Scientist: A lysine on a helix of the target, a bacterial OmpA-like domain-containing protein, sits amid the loops of this antibody Fv. Residues are numbered sequentially along each chain, not by an antibody scheme.

Target: MRWFSKTDLGSTFAKDCHVLLYGVFFDFNKATLKPESDSVLDKVAAMLKTDASIKAEVEGHTDNVGGDDYNLKLSDTRAASVRNWLVQHGIDAARLTSKGYGKSRPVADNGTDAGRARNRRVKLAKLSCKP

Starting Fv: VH: EVQLVESGGGLVKPGGSLKLSCAASGFTFNQYFMSWVRQTPEKRLEWVAMIFHYGSRKYYPDSVKGRFTISRDNAKNTLYLQMSSLRSEDTAMYYCARSTVEIPFDYWGQGTLVTVSS VL: DIQMTQSPASQSASLGESVTITCLASQTISSYLAWYQQKPGKSPQLLIYAASKLADGVPSRFSGSGSGTKFSFKISSLQAEDFVSYYCQQDYSFPYTFGGGTKLEIK

A model of the two together, with the target as the first chain:
Amino acid sequence: MRWFSKTDLGSTFAKDCHVLLYGVFFDFNKATLKPESDSVLDKVAAMLKTDASIKAEVEGHTDNVGGDDYNLKLSDTRAASVRNWLVQHGIDAARLTSKGYGKSRPVADNGTDAGRARNRRVKLAKLSCKP
Amino acid sequence: EVQLVESGGGLVKPGGSLKLSCAASGFTFNQYFMSWVRQTPEKRLEWVAMIFHYGSRKYYPDSVKGRFTISRDNAKNTLYLQMSSLRSEDTAMYYCARSTVEIPFDYWGQGTLVTVSS
Amino acid sequence: DIQMTQSPASQSASLGESVTITCLASQTISSYLAWYQQKPGKSPQLLIYAASKLADGVPSRFSGSGSGTKFSFKISSLQAEDFVSYYCQQDYSFPYTFGGGTKLEIK
């Protein structure tokens, strides 16, 4: 057990107007959410229920493997799956949009397996926020 | 059973406008990319628009960019194509078609005919 | 834009024969190529995607191969219903583009 908890999704989201959803998982080249994702998605749903005024976009991102247009479609489908999960778990559909970014926004080295795994991610971004 | 039913075609003069609709049933509409594909009288197939699941991205070839607008209403399971500044070369049978990341246009509607002439 | 050059434009054959149709892409499309069948008065039907994968319900006499810029579509043991039109299409990059089509006619 760590000496302090991992970053609170709500406080990170309030501070940065976005948060990476570590713990959202998909099968290789699929957009079906793995059940391990339920833990983090329950926390996201709870955060969104705490403040009904929040409108947000679910962002999908990939590593650099595959074509640009393929990765745009895959990331968009994955973002849509997460959005659909949240709507099915009580979030008003009018509060959420989704968008795939493909491989255009890496956060780690695509030359390593660990970096590619970190680039394959879902992000929640507040729609009305200015950095 | 998957169904895609287009409507809204007809005869229109050059420079005119037309709005096509495509009613979808038998599948979860918001899980598919949706496209319009047209077939000219010469039997050439031309892709003319695609819209992503929740409208996040829309794509067009240069031949229709700025004149055509694709949209979707996921609550009504309906795809639209707003066409403006129509030209004689836009005369075609217009099909709606669905796709996923892996599988291209696996279902097409029956089409709706657009004729642009004076 | 990626141009798809499909050949031949028409082909005559007899029942039970095999035919091959070719599509050439103006630049690499990896394996992002589909083949469609179109019967007269009907919309296109997907036969093959990803160059070589059969769509659901498509008979095994249809096959596809190729990658990069050159692709082949083969019908083995032609049946009467196969004498219709065929189109290739790349879905590698926008704008998606189709080949010019091949009309298959019975001798």
């Amino acid at each position: 057990m760590r000496w302090f908890s991992k970053t609170d999704l709500g406080s990170t989201f309030a501070k940065d107007c976005h948060v990476l959803l570590y713990g959202v998982f998909f099968d290789f080249n699929k957009a079906t959410l793995k059940p391990e994702s339920d833990s983090v998605l329950d926390k996201v749903a709870a955060m969104l229920k705490t403040d009904a005024s929040i409108k947000a976009e679910v962002e999908g991102h990939t590593d650099n493997v595959g074509g640009d247009d393929y990765n745009l479609k895959l990331s968009d489908t994955r973002a849509a799956s997460v959005r659909n999960w949240l709507v099915q778990h009580g979030i008003d559909a009018a509060r959420l949009t989704s968008k795939g970014y493909g491989k255009s926004r890496p956060v780690a080295d695509n030359g390593t397996d660990a970096g590619r795994a970190r680039n394959r991610r879902v992000k929640l971004a507040k729609l009305s926020c200015k950095p | 059973e998957v169904q895609l039913v287009e409507s809204g075609g007809g005869l229109v003069k050059p420079g005119g406008s037309l709005k096509l609709s495509c009613a979808a049933s038998g599948f979860t509409f918001n899980q598919y990319f949706m496209s319009w594909v047209r077939q000219t009288p010469e039997k050439r197939l031309e892709w003319v628009a695609m819209i992503f699941h929740y409208g996040s991205r829309k794509y067009y070839p240069d031949s229709v960019k700025g004149r055509f607008t694709i949209s979707r209403d996921n609550a009504k399971n309906t795809l639209y194509l707003q066409m403006s500044s129509l030209r004689s070369e836009d005369t075609a049978m217009y099909y709606c078609a669905r796709s996923t990341v892996e599988i291209p246009f696996d279902y097409w509607g029956q089409g709706t005919l657009v004729t642009v002439s004076s | 834009d990626i141009q798809m050059t499909q050949s031949p434009a028409s082909q005559s054959a007899s029942l039970g024969e095999s035919v091959t149709i070719t599509c050439l892409a103006s630049q690499t499309i990896s394996s992002y190529l589909a083949w469609y069948q179109q019967k007269p008065g009907k919309s296109p039907q997907l036969l093959i995607y990803a160059a070589s994968k059969l769509a659901d319900g498509v008979p095994s006499r249809f096959s596809g191969s190729g990658s990069g810029t050159k692709f082949s579509f083969k019908i083995s043991s032609l049946q009467a219903e196969d004498f219709v039109s065929y189109y290739c299409q790349q879905d590698y990059s926008f704008p998606y583009t189709f080949g010019g089509g091949t009309k298959l006619e019975i001798k």

What surrounds that lysine?

Colleague: It is target K73, met by heavy F33, F52 and V101 and light Y96. Its helix runs past light CDR-L3 at target D69 and heavy CDR-H2 at target D76 to N84. All structures and binding effects here are model predictions, and experiments could disagree.

Scientist: I need a binder at least as good as the start. Does light Y92->G with light F94->T clear that bar?

Colleague: Yes, it is predicted to surpass it and becomes the incumbent. In CDR-L3, position 92 only grazes target D69 either way, while 94 gives up its packing and backbone hydrogen bond there. Light Y96 now bonds to D69, and heavy M50 packs against target K73. Smaller residues may let their neighbours settle closer, but neither substitution can be credited alone.

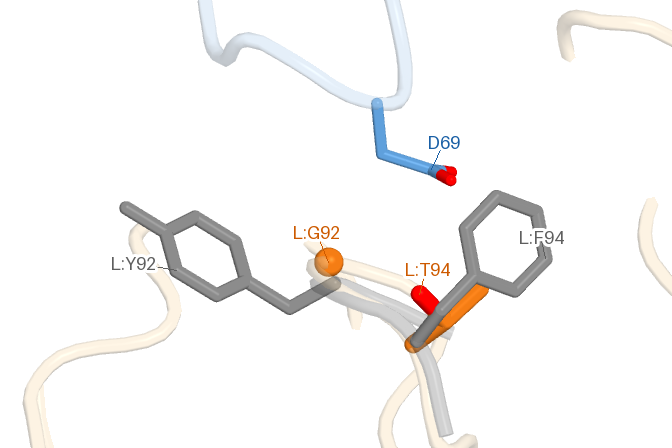
Light Y92->G and F94->T near target D69, with old side chains gray, new ones orange and target residues blue. These views use one predicted model apiece and draw its polar contacts as dashes; the discussion ignores those that don't recur across predictions.

Scientist: Relative to the incumbent, is heavy F33->D tighter or looser?

Colleague: Far looser, by prediction. The CDR-H1 ring rests against target K73, whereas the mutant has no reliable pose. Aspartate might seem to suit a lysine, but it probably cannot cover the lysine's hydrocarbon stem, and target D76 nearby could repel it.

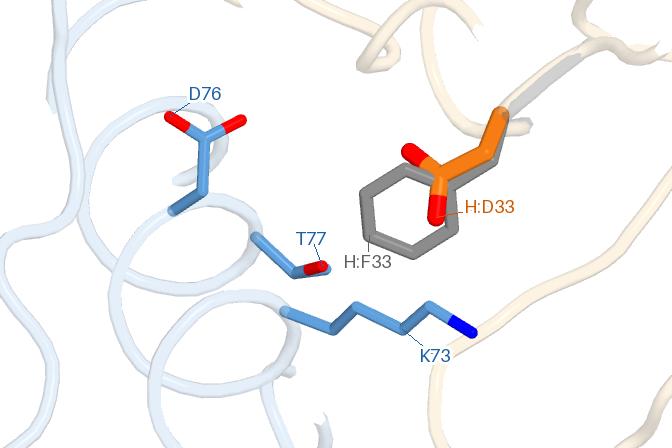
Heavy F33->D laid onto the earlier design's pose, with target K73, D76 and T77.

Scientist: What does heavy F33->E do to affinity?

Colleague: It sharply reduces predicted affinity. Again, packing on target K73 gives way to an uncertain placement. Extra reach does not rescue the acid, which suggests this spot wants nonpolar surface.

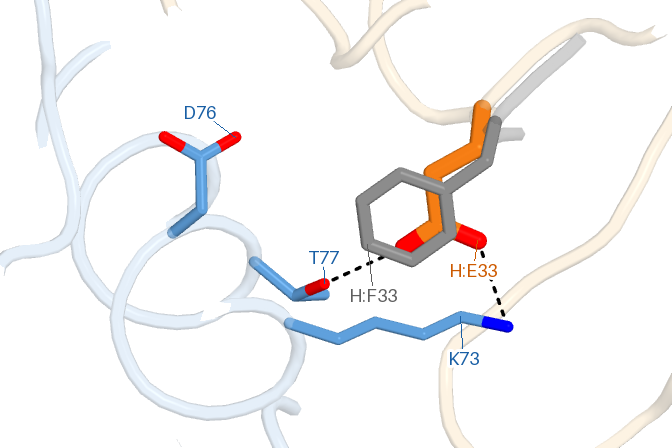
Heavy F33->E beside target K73, D76 and T77.

Scientist: Should heavy F52->H count as a gain-of-binding mutant?

Colleague: No, it is expected to lose binding. This CDR-H2 phenylalanine lies across target L72, K73 and D76. Histidine packs and hydrogen-bonds with D76 alone, apparently a poor trade for broad hydrophobic cover.

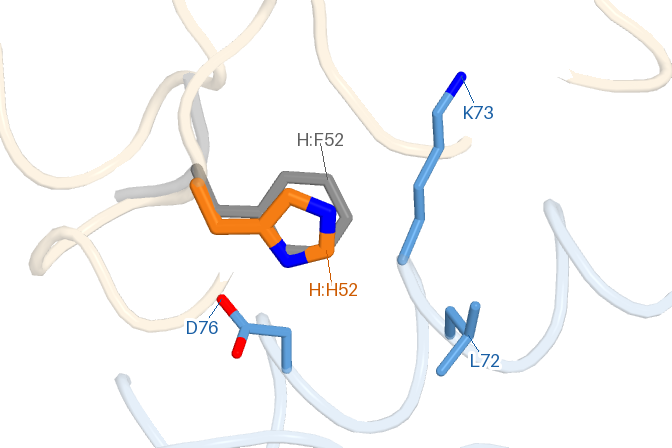
Heavy F52->H with target L72, K73 and D76.

Scientist: Does light Y96->F at least match the incumbent?

Colleague: No, it is predicted to fall far short. The tyrosine hydrogen-bonds to target D69 and K73 and packs on D69. Phenylalanine merely brushes K73, though light T94 gains a backbone bond to D69. A ring without its hydroxyl may sit badly between those charges.

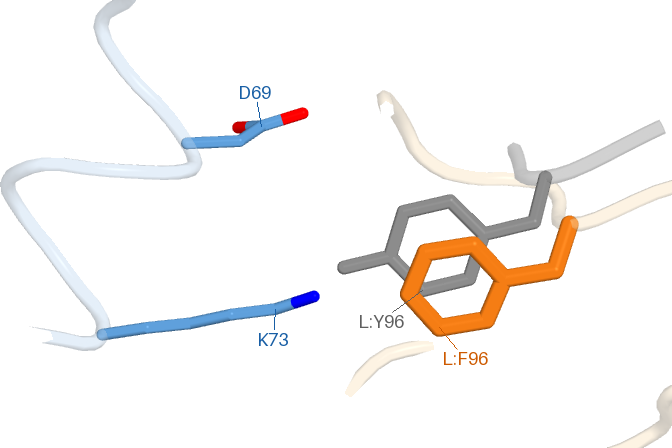
Light Y96->F with target D69 and K73.

Scientist: Is heavy F33->L with heavy Y54->H tighter or looser?

Colleague: Looser, as modelled. Leucine keeps the packing on target K73. Histidine, in CDR-H2, still lies against target A80 and R83 but lacks tyrosine's hydrogen bond to N84, while heavy H53 gains one to target D76. This pair alone cannot show which substitution costs more.

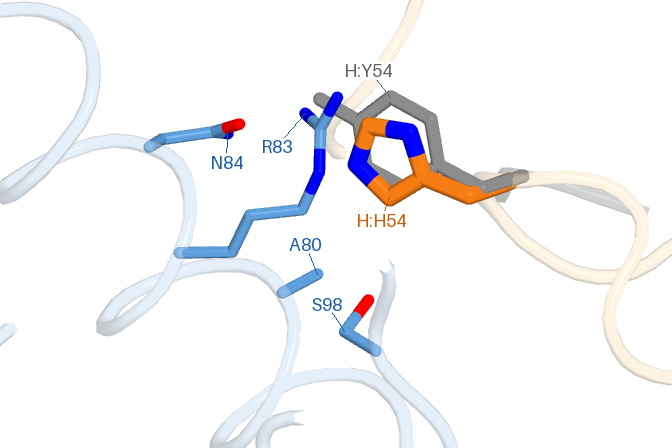
Heavy Y54->H, from the double mutant, with target A80, R83 and N84.

Scientist: How does heavy N30->G affect affinity?

Colleague: Predicted affinity stays about the same, so the incumbent stands. This CDR-H1 asparagine only skims target N84, and glycine makes no lasting contact, so there seems little to lose.

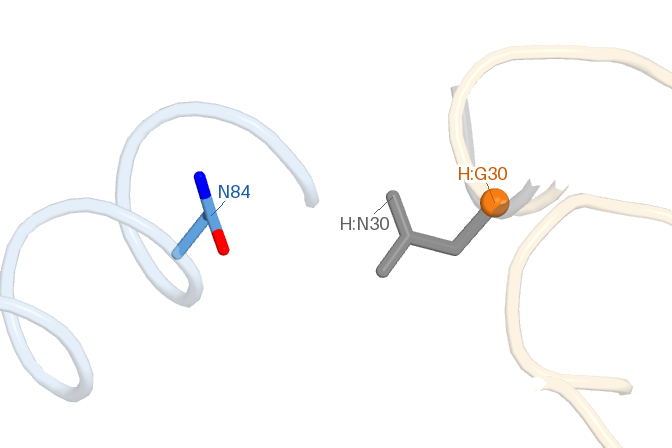
Heavy N30->G near target N84.

Scientist: Does heavy Y54->F gain binding?

Colleague: Yes, it is predicted to, and it becomes the incumbent. The ring still packs on target A80 and R83. The hydrogen bond to target N84 goes, and the backbone of heavy H53 bonds to target D76. Ring packing apparently matters more here than the hydroxyl.

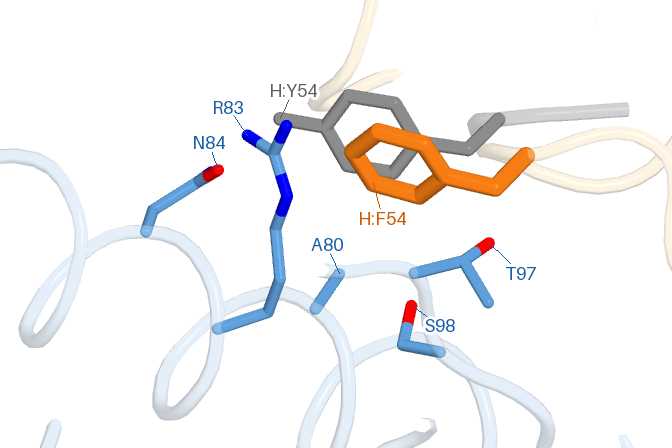
Heavy Y54->F with target A80, R83 and N84.

Scientist: Does heavy F54->H hold the new level?

Colleague: No, it falls short in the prediction. Histidine trades packing on target A80 and R83 for a hydrogen bond to D76. Heavy R57 gains a salt bridge to D76 and light Y32 reaches target G67, but heavy H53 loses its backbone bond and heavy S56 leaves target K99. The new contacts seem not to repay the loss of the hydrophobic ring.

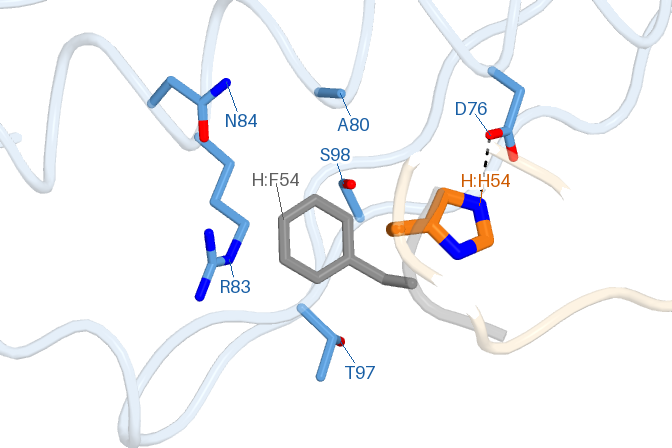
Heavy F54->H with target D76, A80 and R83.

Scientist: Is heavy F33->L by itself tighter or looser?

Colleague: Neither; predicted affinity roughly matches the incumbent, which stays. Leucine packs on target K73 as phenylalanine does. Heavy M50 loses K73, while heavy Q31 picks up target A80, S81 and N84. Position 33 seems not to need a ring, which points to histidine as the likelier liability in the earlier pair.

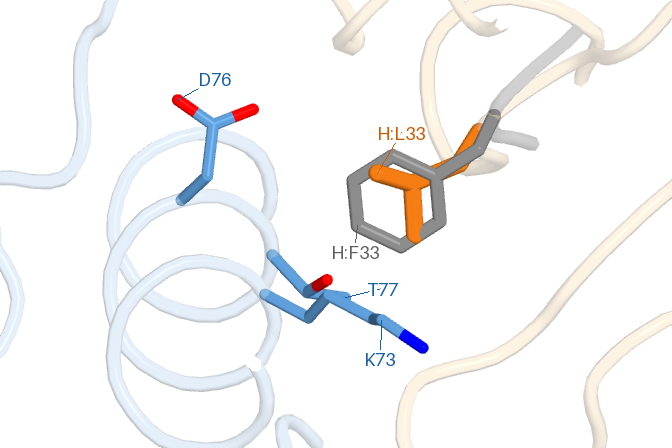
Heavy F33->L beside target K73, D76 and T77.

Scientist: What does heavy F54->I with light Y96->L do to affinity?

Colleague: It greatly lowers the computed affinity. Aliphatic side chains replace both the ring on target A80 and R83 and the tyrosine bonded to target D69 and K73. No trustworthy pose emerges, so the contacts cannot apportion the loss.

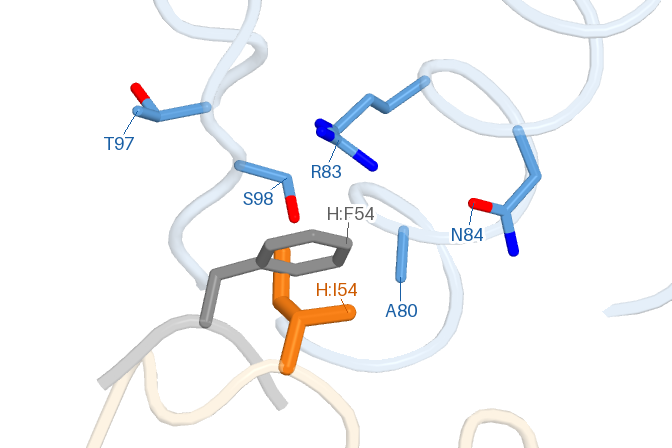
Heavy F54->I, from the double mutant, with target A80, R83 and N84.

Scientist: Is heavy F33->I with light Y96->I a gain-of-binding mutant?

Colleague: No, it is predicted to lose binding. Heavy I33 still packs on target K73, and heavy Q31 gains target A80, S81 and N84. Light I96 keeps none of tyrosine's hold on target D69 and K73, making it the likelier cause, though it is not isolated.

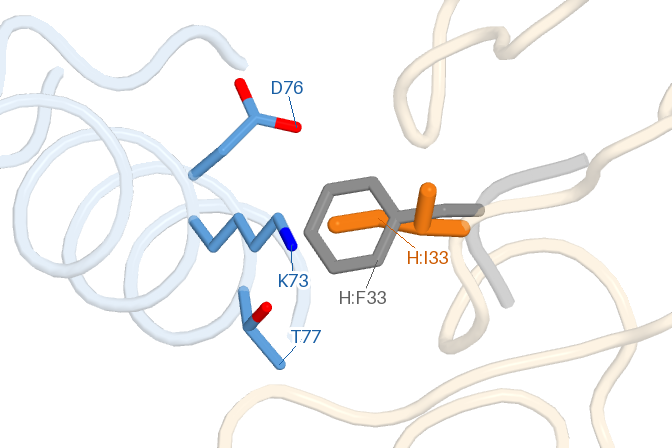
Heavy F33->I, from the double mutant, with target K73, D76 and T77.

Scientist: Does heavy F52->R with light Y32->D clear the incumbent's bar?

Colleague: No, it is expected to miss by far, and its placement is unresolved. Charges replace the heavy ring on target L72 and D76 and the light CDR-L1 ring on target Y70. Either could be costly against those largely nonpolar surfaces.

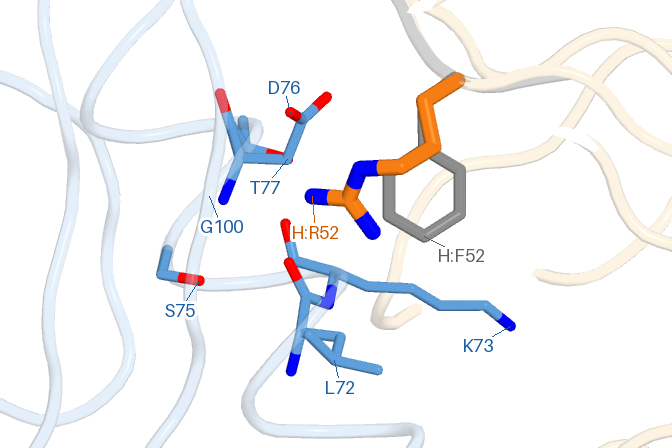
Heavy F52->R, from the double mutant laid onto the earlier design's pose, with target L72, K73 and D76.

Scientist: Is light Y96->N tighter or looser?

Colleague: Neither, as computed, so tyrosine stays. Asparagine has no stable target contact, yet heavy E102 gains a salt bridge to target K30 and heavy F54 packs on target T97. Those may compensate, and a small polar group may sit beside target D69 and K73 more comfortably than phenylalanine. Tyrosine's hydrogen bonds therefore look replaceable.

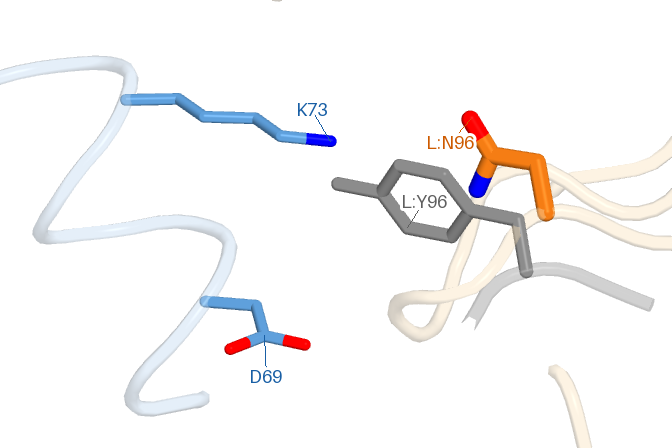
Light Y96->N with target D69 and K73.

Scientist: What does heavy R57->S with light G92->Y do to affinity?

Colleague: It raises predicted affinity, and this mutant becomes the incumbent. The CDR-H2 arginine packs on target L72 and bonds to the G100 backbone, but holds a positive charge near target K99. Serine gives all that up and just grazes K99. The restored light Y92, like glycine, hardly meets target D69. Relieved repulsion is plausible, although the substitutions are not separated.

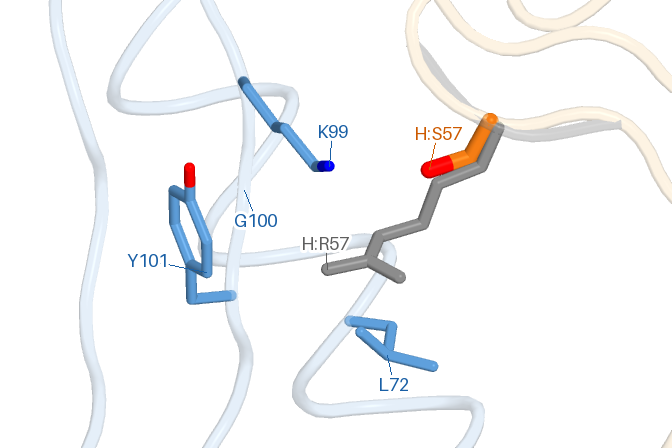
Heavy R57->S, from the double mutant, with target L72, K99 and G100.

Scientist: Does light Y92->A with light Y96->P gain binding?

Colleague: No, the predicted loss is large. Position 92 remains marginal to target D69, while proline loses the bonds to target D69 and K73. Heavy M50 also leaves K73, and heavy V101 leaves target L74. Proline may distort CDR-L3, but alanine could contribute too.

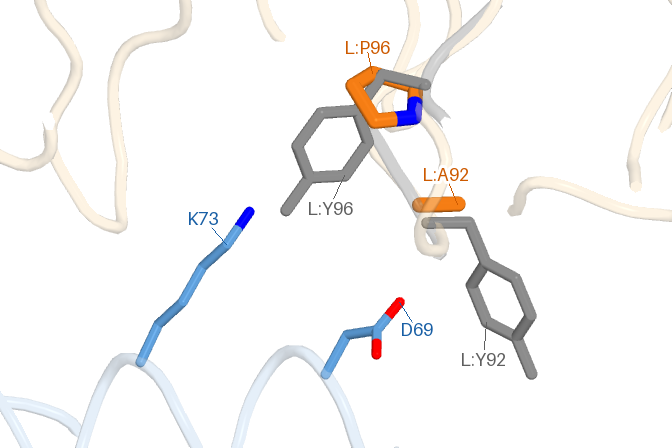
Light Y92->A and Y96->P with target D69 and K73.

Scientist: Does light D91->S at least equal the incumbent?

Colleague: No, it is predicted to fall far below. The CDR-L3 aspartate lightly touches target D69 and K73, and serine only D69. Heavy H53 loses its backbone bond to target D76, while heavy S56 gains a bond there. These small shifts do not explain so large a drop; the acid may stabilize the loop or offset K73's charge.

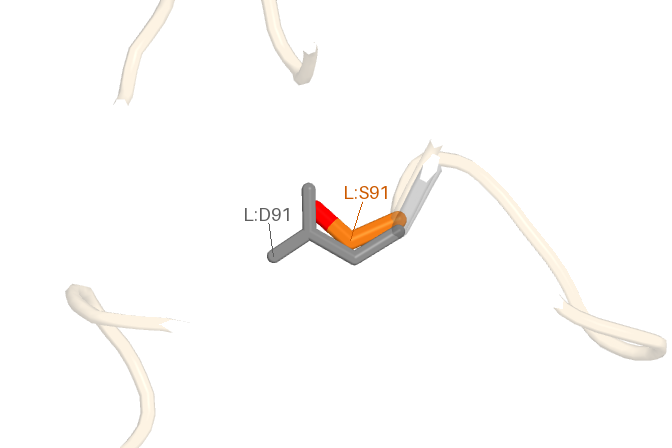
Light D91->S, with no target residue close enough to draw.

Scientist: Which design comes out best overall?

Colleague: The one carrying heavy Y54->F, heavy R57->S and light F94->T. It is predicted to bind far better than the start, with a confidently modelled interface.

Its sequence is: VH: EVQLVESGGGLVKPGGSLKLSCAASGFTFNQYFMSWVRQTPEKRLEWVAMIFHFGSSKYYPDSVKGRFTISRDNAKNTLYLQMSSLRSEDTAMYYCARSTVEIPFDYWGQGTLVTVSS VL: DIQMTQSPASQSASLGESVTITCLASQTISSYLAWYQQKPGKSPQLLIYAASKLADGVPSRFSGSGSGTKFSFKISSLQAEDFVSYYCQQDYSTPYTFGGGTKLEIK

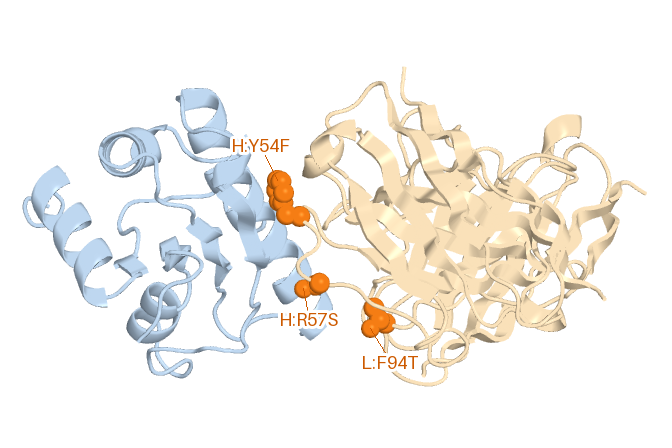
The final complex, with target pale blue, binder pale orange and side chains that differ from the start as orange spheres.

Scientist: What does this target want from a binder?

Colleague: The predictions favor nonpolar cover along its helix: phenylalanine or leucine at heavy 33 against target K73, phenylalanine at heavy 52 across L72, K73 and D76, and phenylalanine at heavy 54 on A80 and R83. Heavy M50 and V101 and light Y32 extend that cover over target Y70, K73 and L74, and heavy H53 hydrogen-bonds to target D76 and T77, though none of these four is varied alone.

Near target D69 and K73, they favor keeping light D91 and a polar residue at light 96, either tyrosine or asparagine. Small polar residues at heavy 57 and light 94 also appear suitable, on evidence from paired substitutions. They argue against acids at heavy 33, histidine at heavy 52 or 54, nonpolar replacements at light 96 and, more tentatively, a positive charge beside target K99.